Q: How does a nanobody hold on to a patch of β-strands and loops where small side chains, exposed backbone and charged groups lie side by side? That is the problem posed by this site on bacterial citrate lyase acyl carrier protein.

The target is: MIGSKGVVMEIQKTASAGTTEKCDCLVTVSTGSGGRTVELKSKVLYEYGDRMVALVHHCLTQMGIQDALVEVEDMGAFDHILVARLQAAVYRSQDKTENIPWGDLLYE

The starting nanobody is: QVQLVESGGGLVQAGGSLRLSCAASGSISSFGTAGWYRQAPGKQRELVAAITSFGRINYADSVKGRFTLSRDNAKNTVYLQMNSLKPEDTAVYYCNVEGLREYWGQGTQVTVSS

Here is the predicted structure of the unmutated complex.
């Protein structure tokens, strides 16, 4: 499920979210080279890798992101965990020095 | 809870070298992104160098060829080797680590005199 705290348009810097603990994943986003690329390291790569990559691309499409490199180190995360980690990484990838509408920011 | 301990800053003459260290303490399962930012008085904080868990390293253009970022996973430590320092490198340098949460160090002052 993709939640929304605001409109996210592009990756502005490298950022990551998550862990490499059991049933989790560590997602890192950075600027791409003119498109969307997903690199996946997963303990279940053979069976679920294509689905995980497709899920990441779907999420990026929903967020309107056209240029990104997404690196996923997966330790068996459920789909909703992967989605949550991707959203957090994208949020962290925003330029923290810009004045972003306060409805979306509770961090200092 | 992770705490970041920075060390290695100080005063150095132009052309000199410093090595910054950032050691993570507490329980952290892995770094996703680890690196250094800097902020000079009156300027915005800027990225200096960062390394991802896949091993990709990004440097600011202003430091390429002079600064080297490295990571010792066994010690939960990242290092920034700063060579050929210039007065414009003068700033407070902050360690940043991202994984489950986002963590920042307290900052270490680097001052480069001409």
């Amino acid at each position: 499920m993709i939640g929304s705290k605001g409109v996210v348009m592009e990756i502005q810097k490298t950022a990551s979210a998550g862990t490499t603990e059991k049933c989790d994943c560590l997602v890192t986003v950075s600027t791409g080279s003119g498109g969307r690329t997903v690199e996946l390291k997963s303990k279940v790569l053979y069976e679920y890798g294509d689905r995980m990559v497709a899920l990441v691309h779907h999420c990026l499409t929903q967020m309107g992101i056209q240029d990104a490199l997404v690196e996923v180190e997966d330790m068996g995360a459920f789909d909703h965990i992967l989605v949550a980690r991707l959203q957090a990484a994208v949020y962290r990838s925003q330029d923290k020095t810009e004045n972003i509408p306060w409805g979306d920011l509770l961090y200092e | 809870q992770v705490q970041l301990v920075e060390s290695g800053g100080g005063l150095v003459q132009a052309g000199g070298s410093l090595r910054l260290s950032c050691a993570a303490s507490g329980s952290i399962s892995s770094f996703g992104t680890a690196g250094w930012y800097r902020q000079a008085p009156g300027k915005q904080r800027e990225l200096v160098a960062a390394i991802t868990s896949f091993g990709r390293i990004n440097y600011a253009d202003s430091v390429k060829g002079r600064f080297t970022l490295s990571r010792d996973n066994a010690k939960n430590t990242v290092y920034l080797q700063m060579n050929s320092l210039k007065p414009e490198d003068t700033a407070v340098y902050y360690c940043n680590v991202e994984g489950l949460r986002e963590y920042w160090g307290q900052g270490t002052q680097v001052t480069v005199s001409s």

A: Exposed backbone offers hydrogen bonds, charges offer salt bridges, and the carbon portions of side chains offer packing surface. Numbering runs sequentially along each chain, with no antibody scheme. Every structure and outcome here is a computed prediction, untested by experiment.

At the outset, the binder's CDR1 hydrogen-bonds to target S16, CDR2 reaches the strands bearing target E39 and E71, and CDR3 runs along target A15 to T19. Each candidate is built from and compared with the best design so far, called the reference.

Q: What does E to W at position 98, in CDR3, do?

A: The modelled interface deteriorates. Binder E98 packs against target A15 and S16 and hydrogen-bonds with S16, whereas the W98 candidate cannot be placed reliably. A rigid indole may be too bulky so close to the strand.

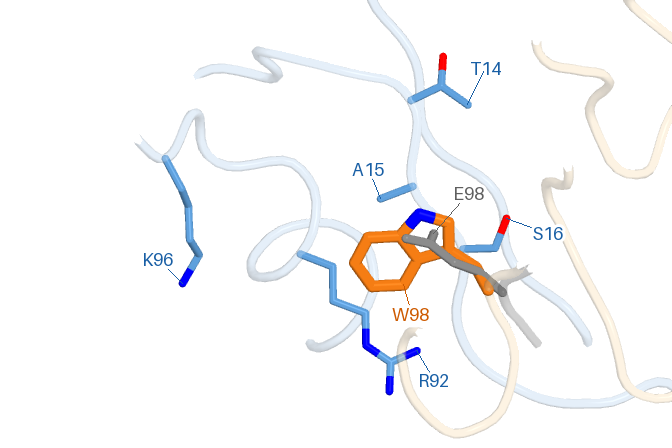
E to W at position 98 near target A15, S16 and R92, with the old side chain gray, the new one orange and target residues blue. Dashes in these pictures mark polar contacts in a single prediction; the discussion ignores those that don't recur across predictions.

Q: And F to H at position 54, in CDR2?

A: Predicted affinity is lower. Binder F54 lies against target E39, K41, E71 and V72, and with histidine the binding position becomes uncertain. A smaller, more polar ring probably covers the carbon portions of those side chains less well.

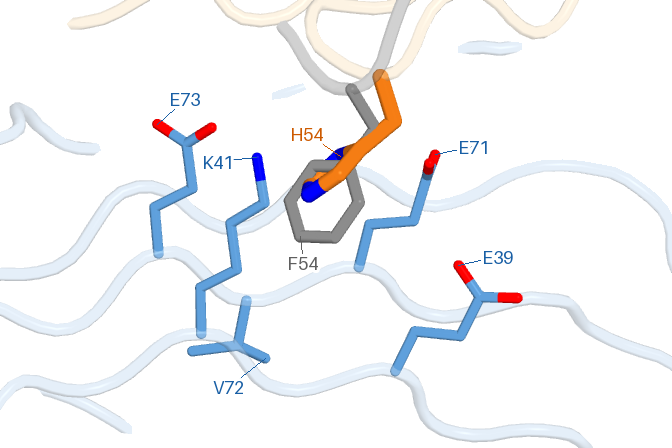
F to H at position 54, with target E39, K41, E71 and V72.

Q: What about L to Y at position 100, in CDR3?

A: The modelled interface improves, and this becomes the reference. Like leucine, binder Y100 packs on target T19 and hydrogen-bonds through its backbone to G18 and R92. Binder T33 actually loses its hydrogen bonds to target S16, so the contacts do not explain the gain.

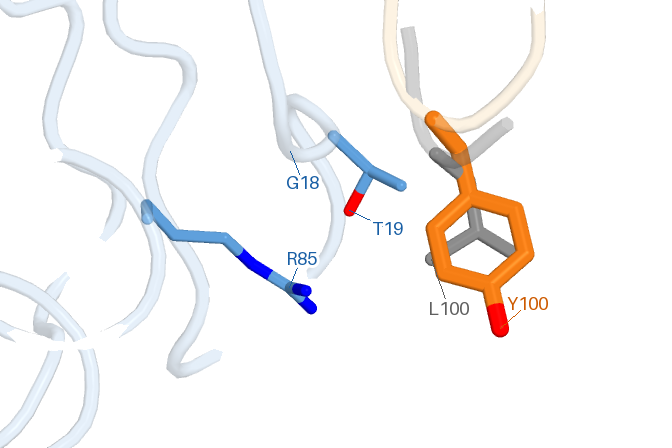
L to Y at position 100, with target G18, T19 and R85.

Q: Suppose we combine F to L at position 31, G to P at 32 and F to L at 54?

A: Predicted affinity is much lower. Binder F31 and G32, in CDR1, only graze the target around L26, while F54 packs extensively. The candidate has no dependable placement. Proline's backbone restriction or the loss of either ring could be responsible.

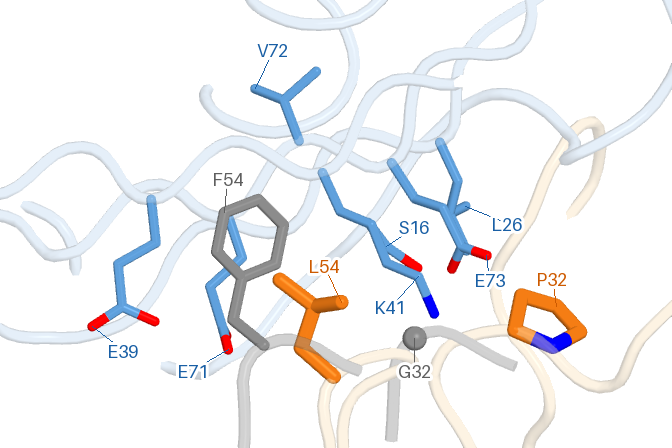
F to L at position 54 and G to P at 32, with target L26, E39, K41 and E71.

Q: How does F to N at position 54 fare alone?

A: The modelled interface deteriorates sharply. The packing of binder F54 gives way to an uncertain arrangement. Although target E39, K41 and E71 are charged, a small amide seems a poor substitute for a broad nonpolar face.

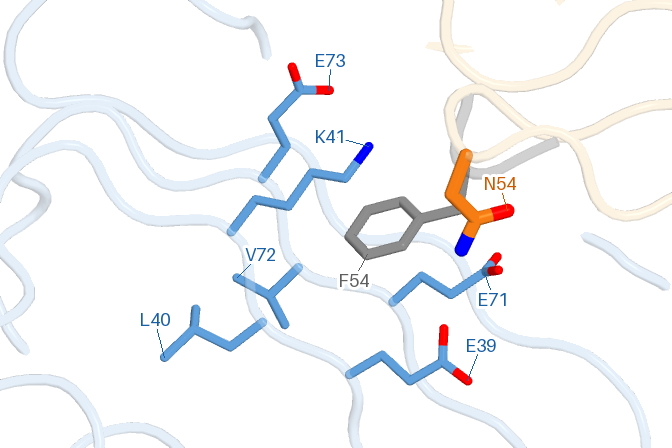
F to N at position 54, laid onto the earlier pose, with target E39, K41 and E71.

Q: What comes of S to K at position 53, F to Q at 54 and G to H at 99?

A: Predicted affinity is far lower, and no clear binding mode emerges. Binder S53 sits lightly by target L26, K41 and E73, and G99 hydrogen-bonds through its backbone to target R92. Larger residues may crowd either spot, but losing F54 could be enough by itself.

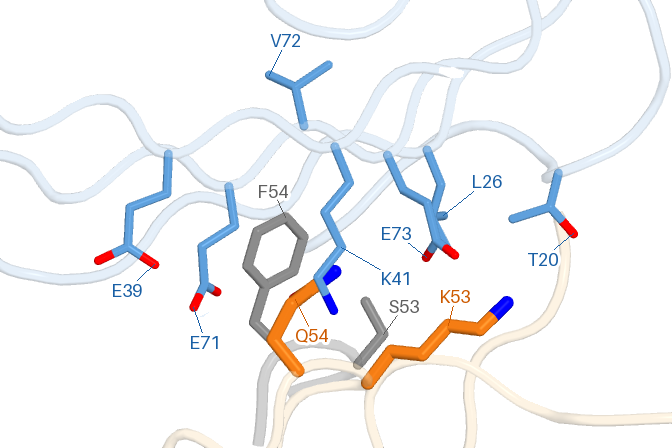
F to Q at position 54 and S to K at 53, laid onto the earlier pose, with target L26, K41, E71 and E73.

Q: Take F to I at position 54, G to A at 99 and Y to F at 100. What happens?

A: The modelled interface deteriorates greatly. Neither the packing at binder position 54 nor CDR3's backbone bonds to target G18 and R92 can be located with confidence. The changes look conservative, yet they remove a flat ring, glycine's flexibility and a hydroxyl, and their effects cannot be separated.

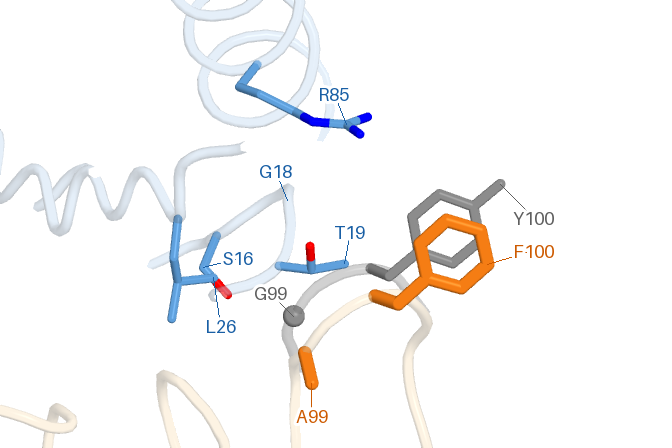
Y to F at position 100 and G to A at 99, laid onto the earlier pose, with target S16, G18 and T19.

Q: And S to P at position 53 with F to V at 54?

A: Predicted affinity is lower. The binder shifts, and its P53 packs on target L26 and T28 where serine made little contact. However, V54 only brushes target E71, binder T52 loses its hydrogen bond to E71, and binder R56 loses its salt bridge to target E39 and its packing on L69. New contacts from the CDR1 region apparently fail to compensate.

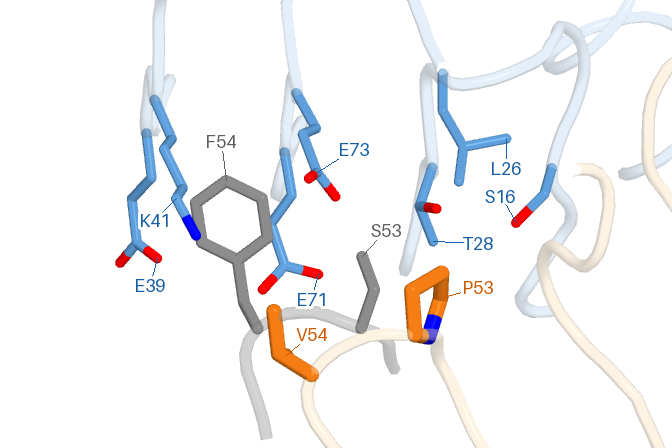
F to V at position 54 and S to P at 53, with target L26, T28, E39 and E71.

Q: What about N to I at position 58, in CDR2, with E to D at 98?

A: The modelled interface is about as good as before, so the reference stays. Binder I58 cannot make asparagine's hydrogen bond to target T14. D98 keeps the contacts with target S16 and adds a salt bridge to K13, while binder T33 and Y37 also gain contacts. The gains and the loss may cancel.

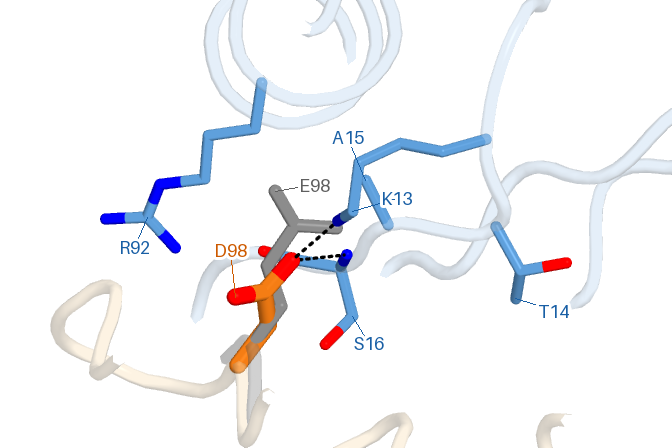
E to D at position 98, the old binder laid onto the new pose, with target K13, A15 and S16.

Q: How about N to R at position 58, G to Y at 99 and Y to Q at 100?

A: Predicted affinity ends up much lower. The reference engages target T14, G18, T19 and R92 through these positions, but the candidate finds no convincing fit. A ring in place of glycine might distort CDR3, though the other changes could matter as much.

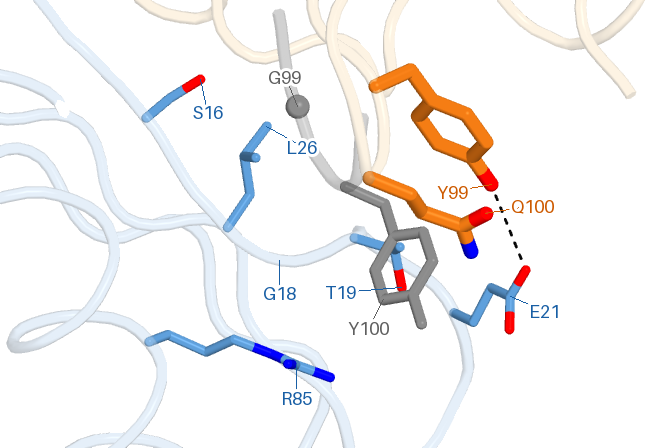
Y to Q at position 100 and G to Y at 99, with target G18, T19 and R85.

Q: What follows from G to S at position 32 and Y to W at 100?

A: The modelled interface deteriorates severely, and its geometry is left in doubt. Serine adds a side chain where binder G32 skims target S16, L26 and T28, and tryptophan enlarges the ring that rests on target T19. Either could cause crowding.

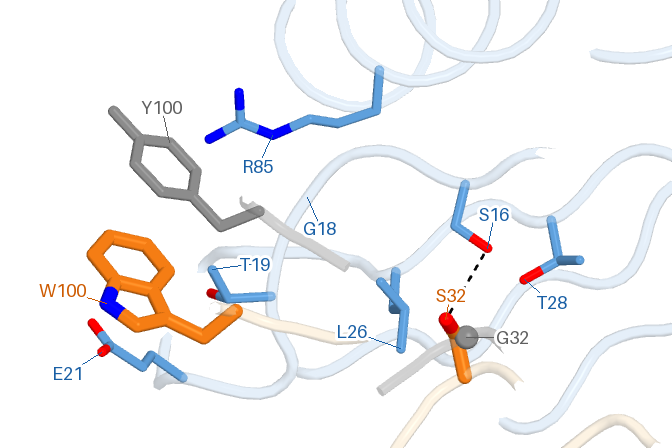
Y to W at position 100 and G to S at 32, with target G18, T19, L26 and T28.

Q: Does I to T at position 57, in CDR2, make a difference?

A: Predicted affinity is lower. Neither residue touches the target consistently. Elsewhere, binder S30 and T33 gain hydrogen bonds to target T20 and S16 respectively, while binder E98 loses its backbone bond to S16. These exchanges offer no clear explanation.

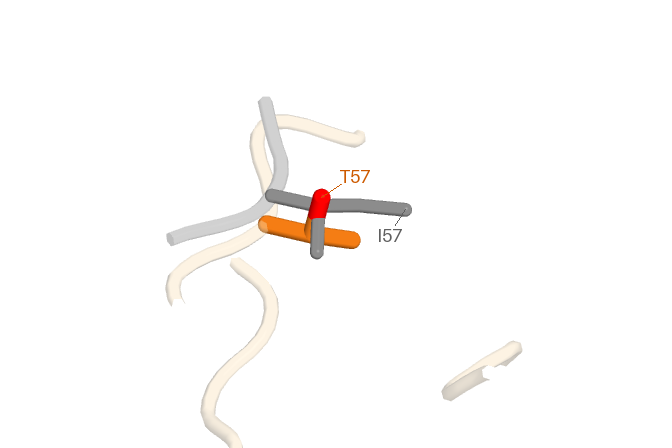
I to T at position 57, with no target residue close enough to draw.

Q: And G to A at position 32, N to V at 58 and Y to Q at 100?

A: A large deterioration of the modelled interface follows, with no trustworthy placement. Alanine adds a methyl near target T28, valine removes the amide that bonds to target T14, and glutamine replaces the ring on target T19. No single change can be blamed.

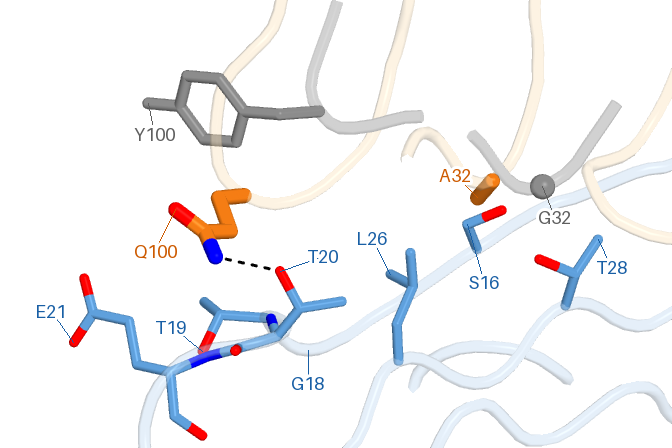
Y to Q at position 100 and G to A at 32, with target G18, T19, L26 and T28.

Q: What do F to Y at position 31 and T to V at 33 do in CDR1?

A: Predicted affinity is higher, and both changes pass into the reference. Binder Y31 grazes target L26 just as phenylalanine does. V33 packs on target T14, which threonine only brushes, although binder E98 loses its backbone bond to target S16. Swapping a hydroxyl for a methyl may suit this spot, but the credit belongs to the pair.

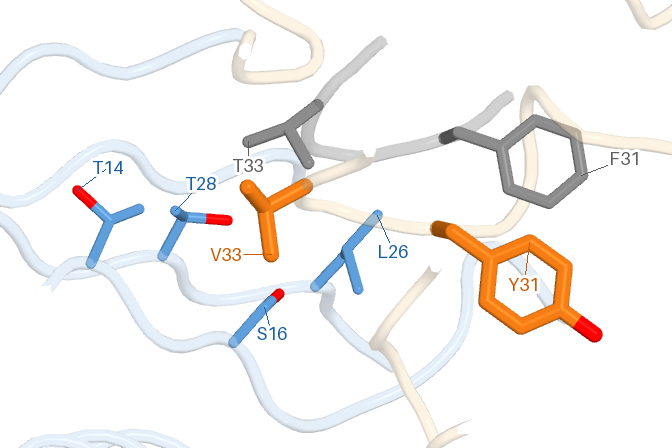
T to V at position 33 and F to Y at 31, with target T14, S16, L26 and T28.

Q: What about I to T at position 57, N to H at 58 and R to E at 101?

A: The modelled interface improves, and the reference takes all three. Binder N58's hydrogen bond to target T14 is replaced by H58 bonding to and packing on target S30, while binder A50 now packs on T14. Positions 57 and 101 make no lasting contact before or after. Histidine's polar ring is a plausible contributor, though it is not tested alone. T57, unfavorable by itself earlier, is at least tolerated here.

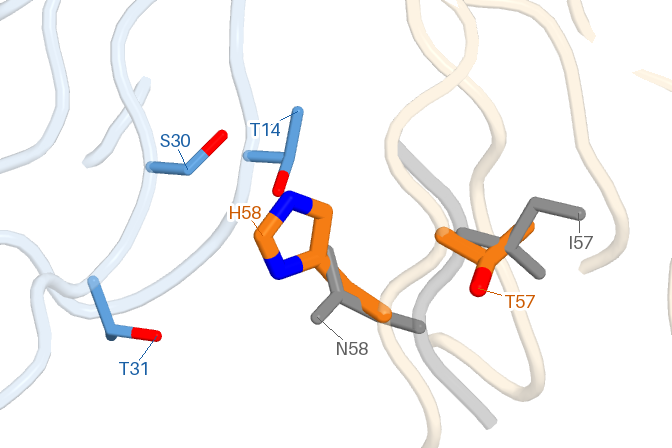
N to H at position 58 and I to T at 57, with target T14, S30 and T31.

Q: Suppose we make G to S at position 32, V to L at 33 and T to Y at 52?

A: Predicted affinity is far lower. In the reference, binder G32 hydrogen-bonds through its backbone to target T28, V33 packs on T14 and A15, and T52 contacts T28 and E71. The candidate docks differently, with all three new residues against target A84 and Y52 also reaching H80 and I81. The larger side chains probably do not fit the original site.

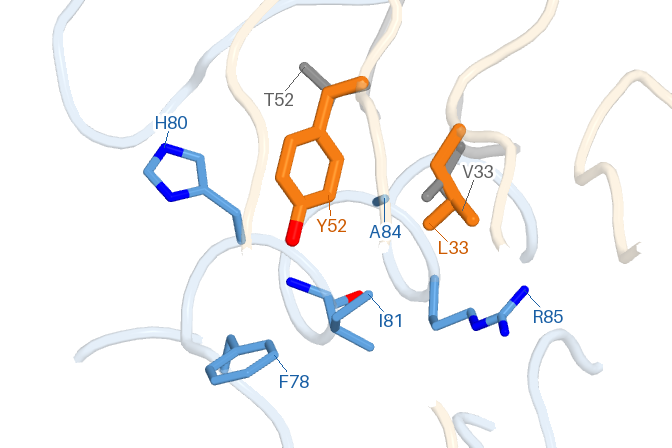
T to Y at position 52 and V to L at 33, the old binder laid onto the new pose, with target H80, I81 and A84.

Q: What does G to Q at position 32 do alone?

A: The modelled interface deteriorates markedly. Binder G32's backbone bond to target T28 gives way to an unresolved binding mode. Every candidate with a side chain here fares badly, which suggests that the close approach needs glycine's small size or flexibility.

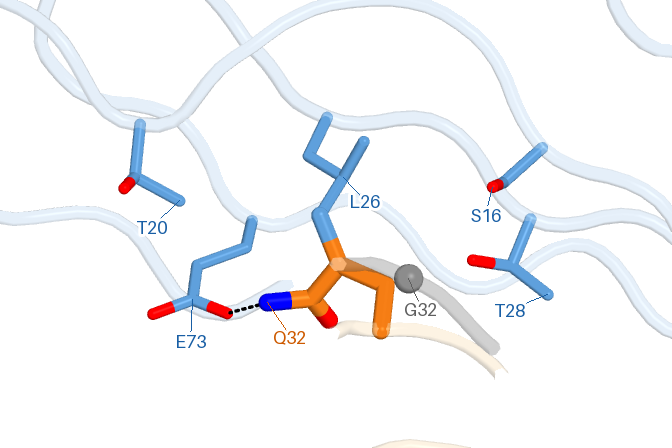
G to Q at position 32, with target S16, L26 and T28.

Q: And Y to M at position 31?

A: Predicted affinity is much lower. Both residues only graze target L26, yet binder G32 loses its bond to target T28, A50 its packing on T14, and T52 its packing on E71. Binder S30 and V33 gain contacts with target T20 and S16. A ring at 31, whether F or Y, may help shape CDR1 and so position its neighbors.

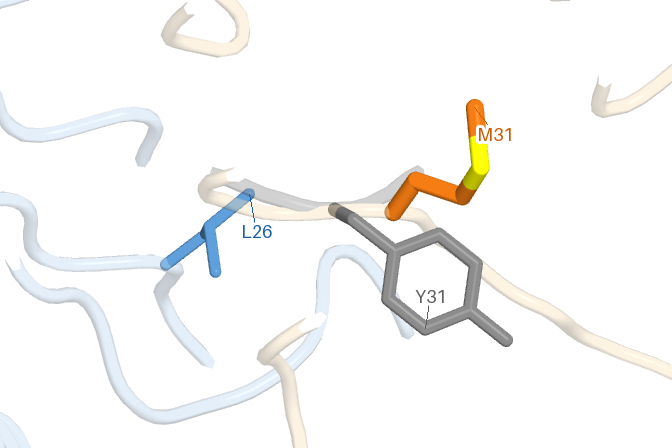
Y to M at position 31, with target L26.

Q: Which design comes out best overall?

A: The one carrying Y31, V33, T57, H58, Y100 and E101. Its predicted affinity is far higher than the start's, and its interface is modelled with confidence.

Its sequence is: QVQLVESGGGLVQAGGSLRLSCAASGSISSYGVAGWYRQAPGKQRELVAAITSFGRTHYADSVKGRFTLSRDNAKNTVYLQMNSLKPEDTAVYYCNVEGYEEYWGQGTQVTVSS

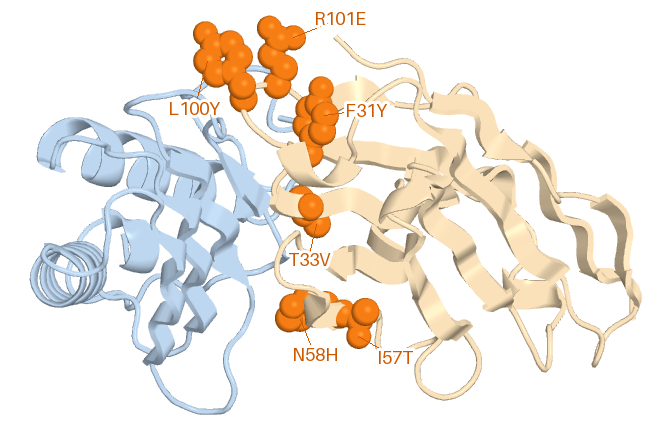
The final complex, with the target pale blue, the binder pale orange and side chains that differ from the start as orange spheres.

Q: What does this target want from a binder?

A: In CDR2, the predictions favor phenylalanine at 54 across target E39, K41, E71 and V72. It is flanked by a small T52 that hydrogen-bonds to E71 and by R56, which pairs with E39. H58 suits target S30, though that support comes from a combined change.

In CDR1, they favor an aromatic ring at 31, glycine at 32 against target T28, and a compact residue such as valine at 33 on target T14 and A15. In CDR3, they favor an acidic residue at 98 beside target S16, with G99 and Y100 presenting backbone to target R92 and G18 and the tyrosine resting on T19.

They argue against replacing F54, adding a side chain at 32, or putting methionine at 31 or tryptophan at 98. Extra bulk at 52 or 99 is also suspect, although it appears only alongside other changes.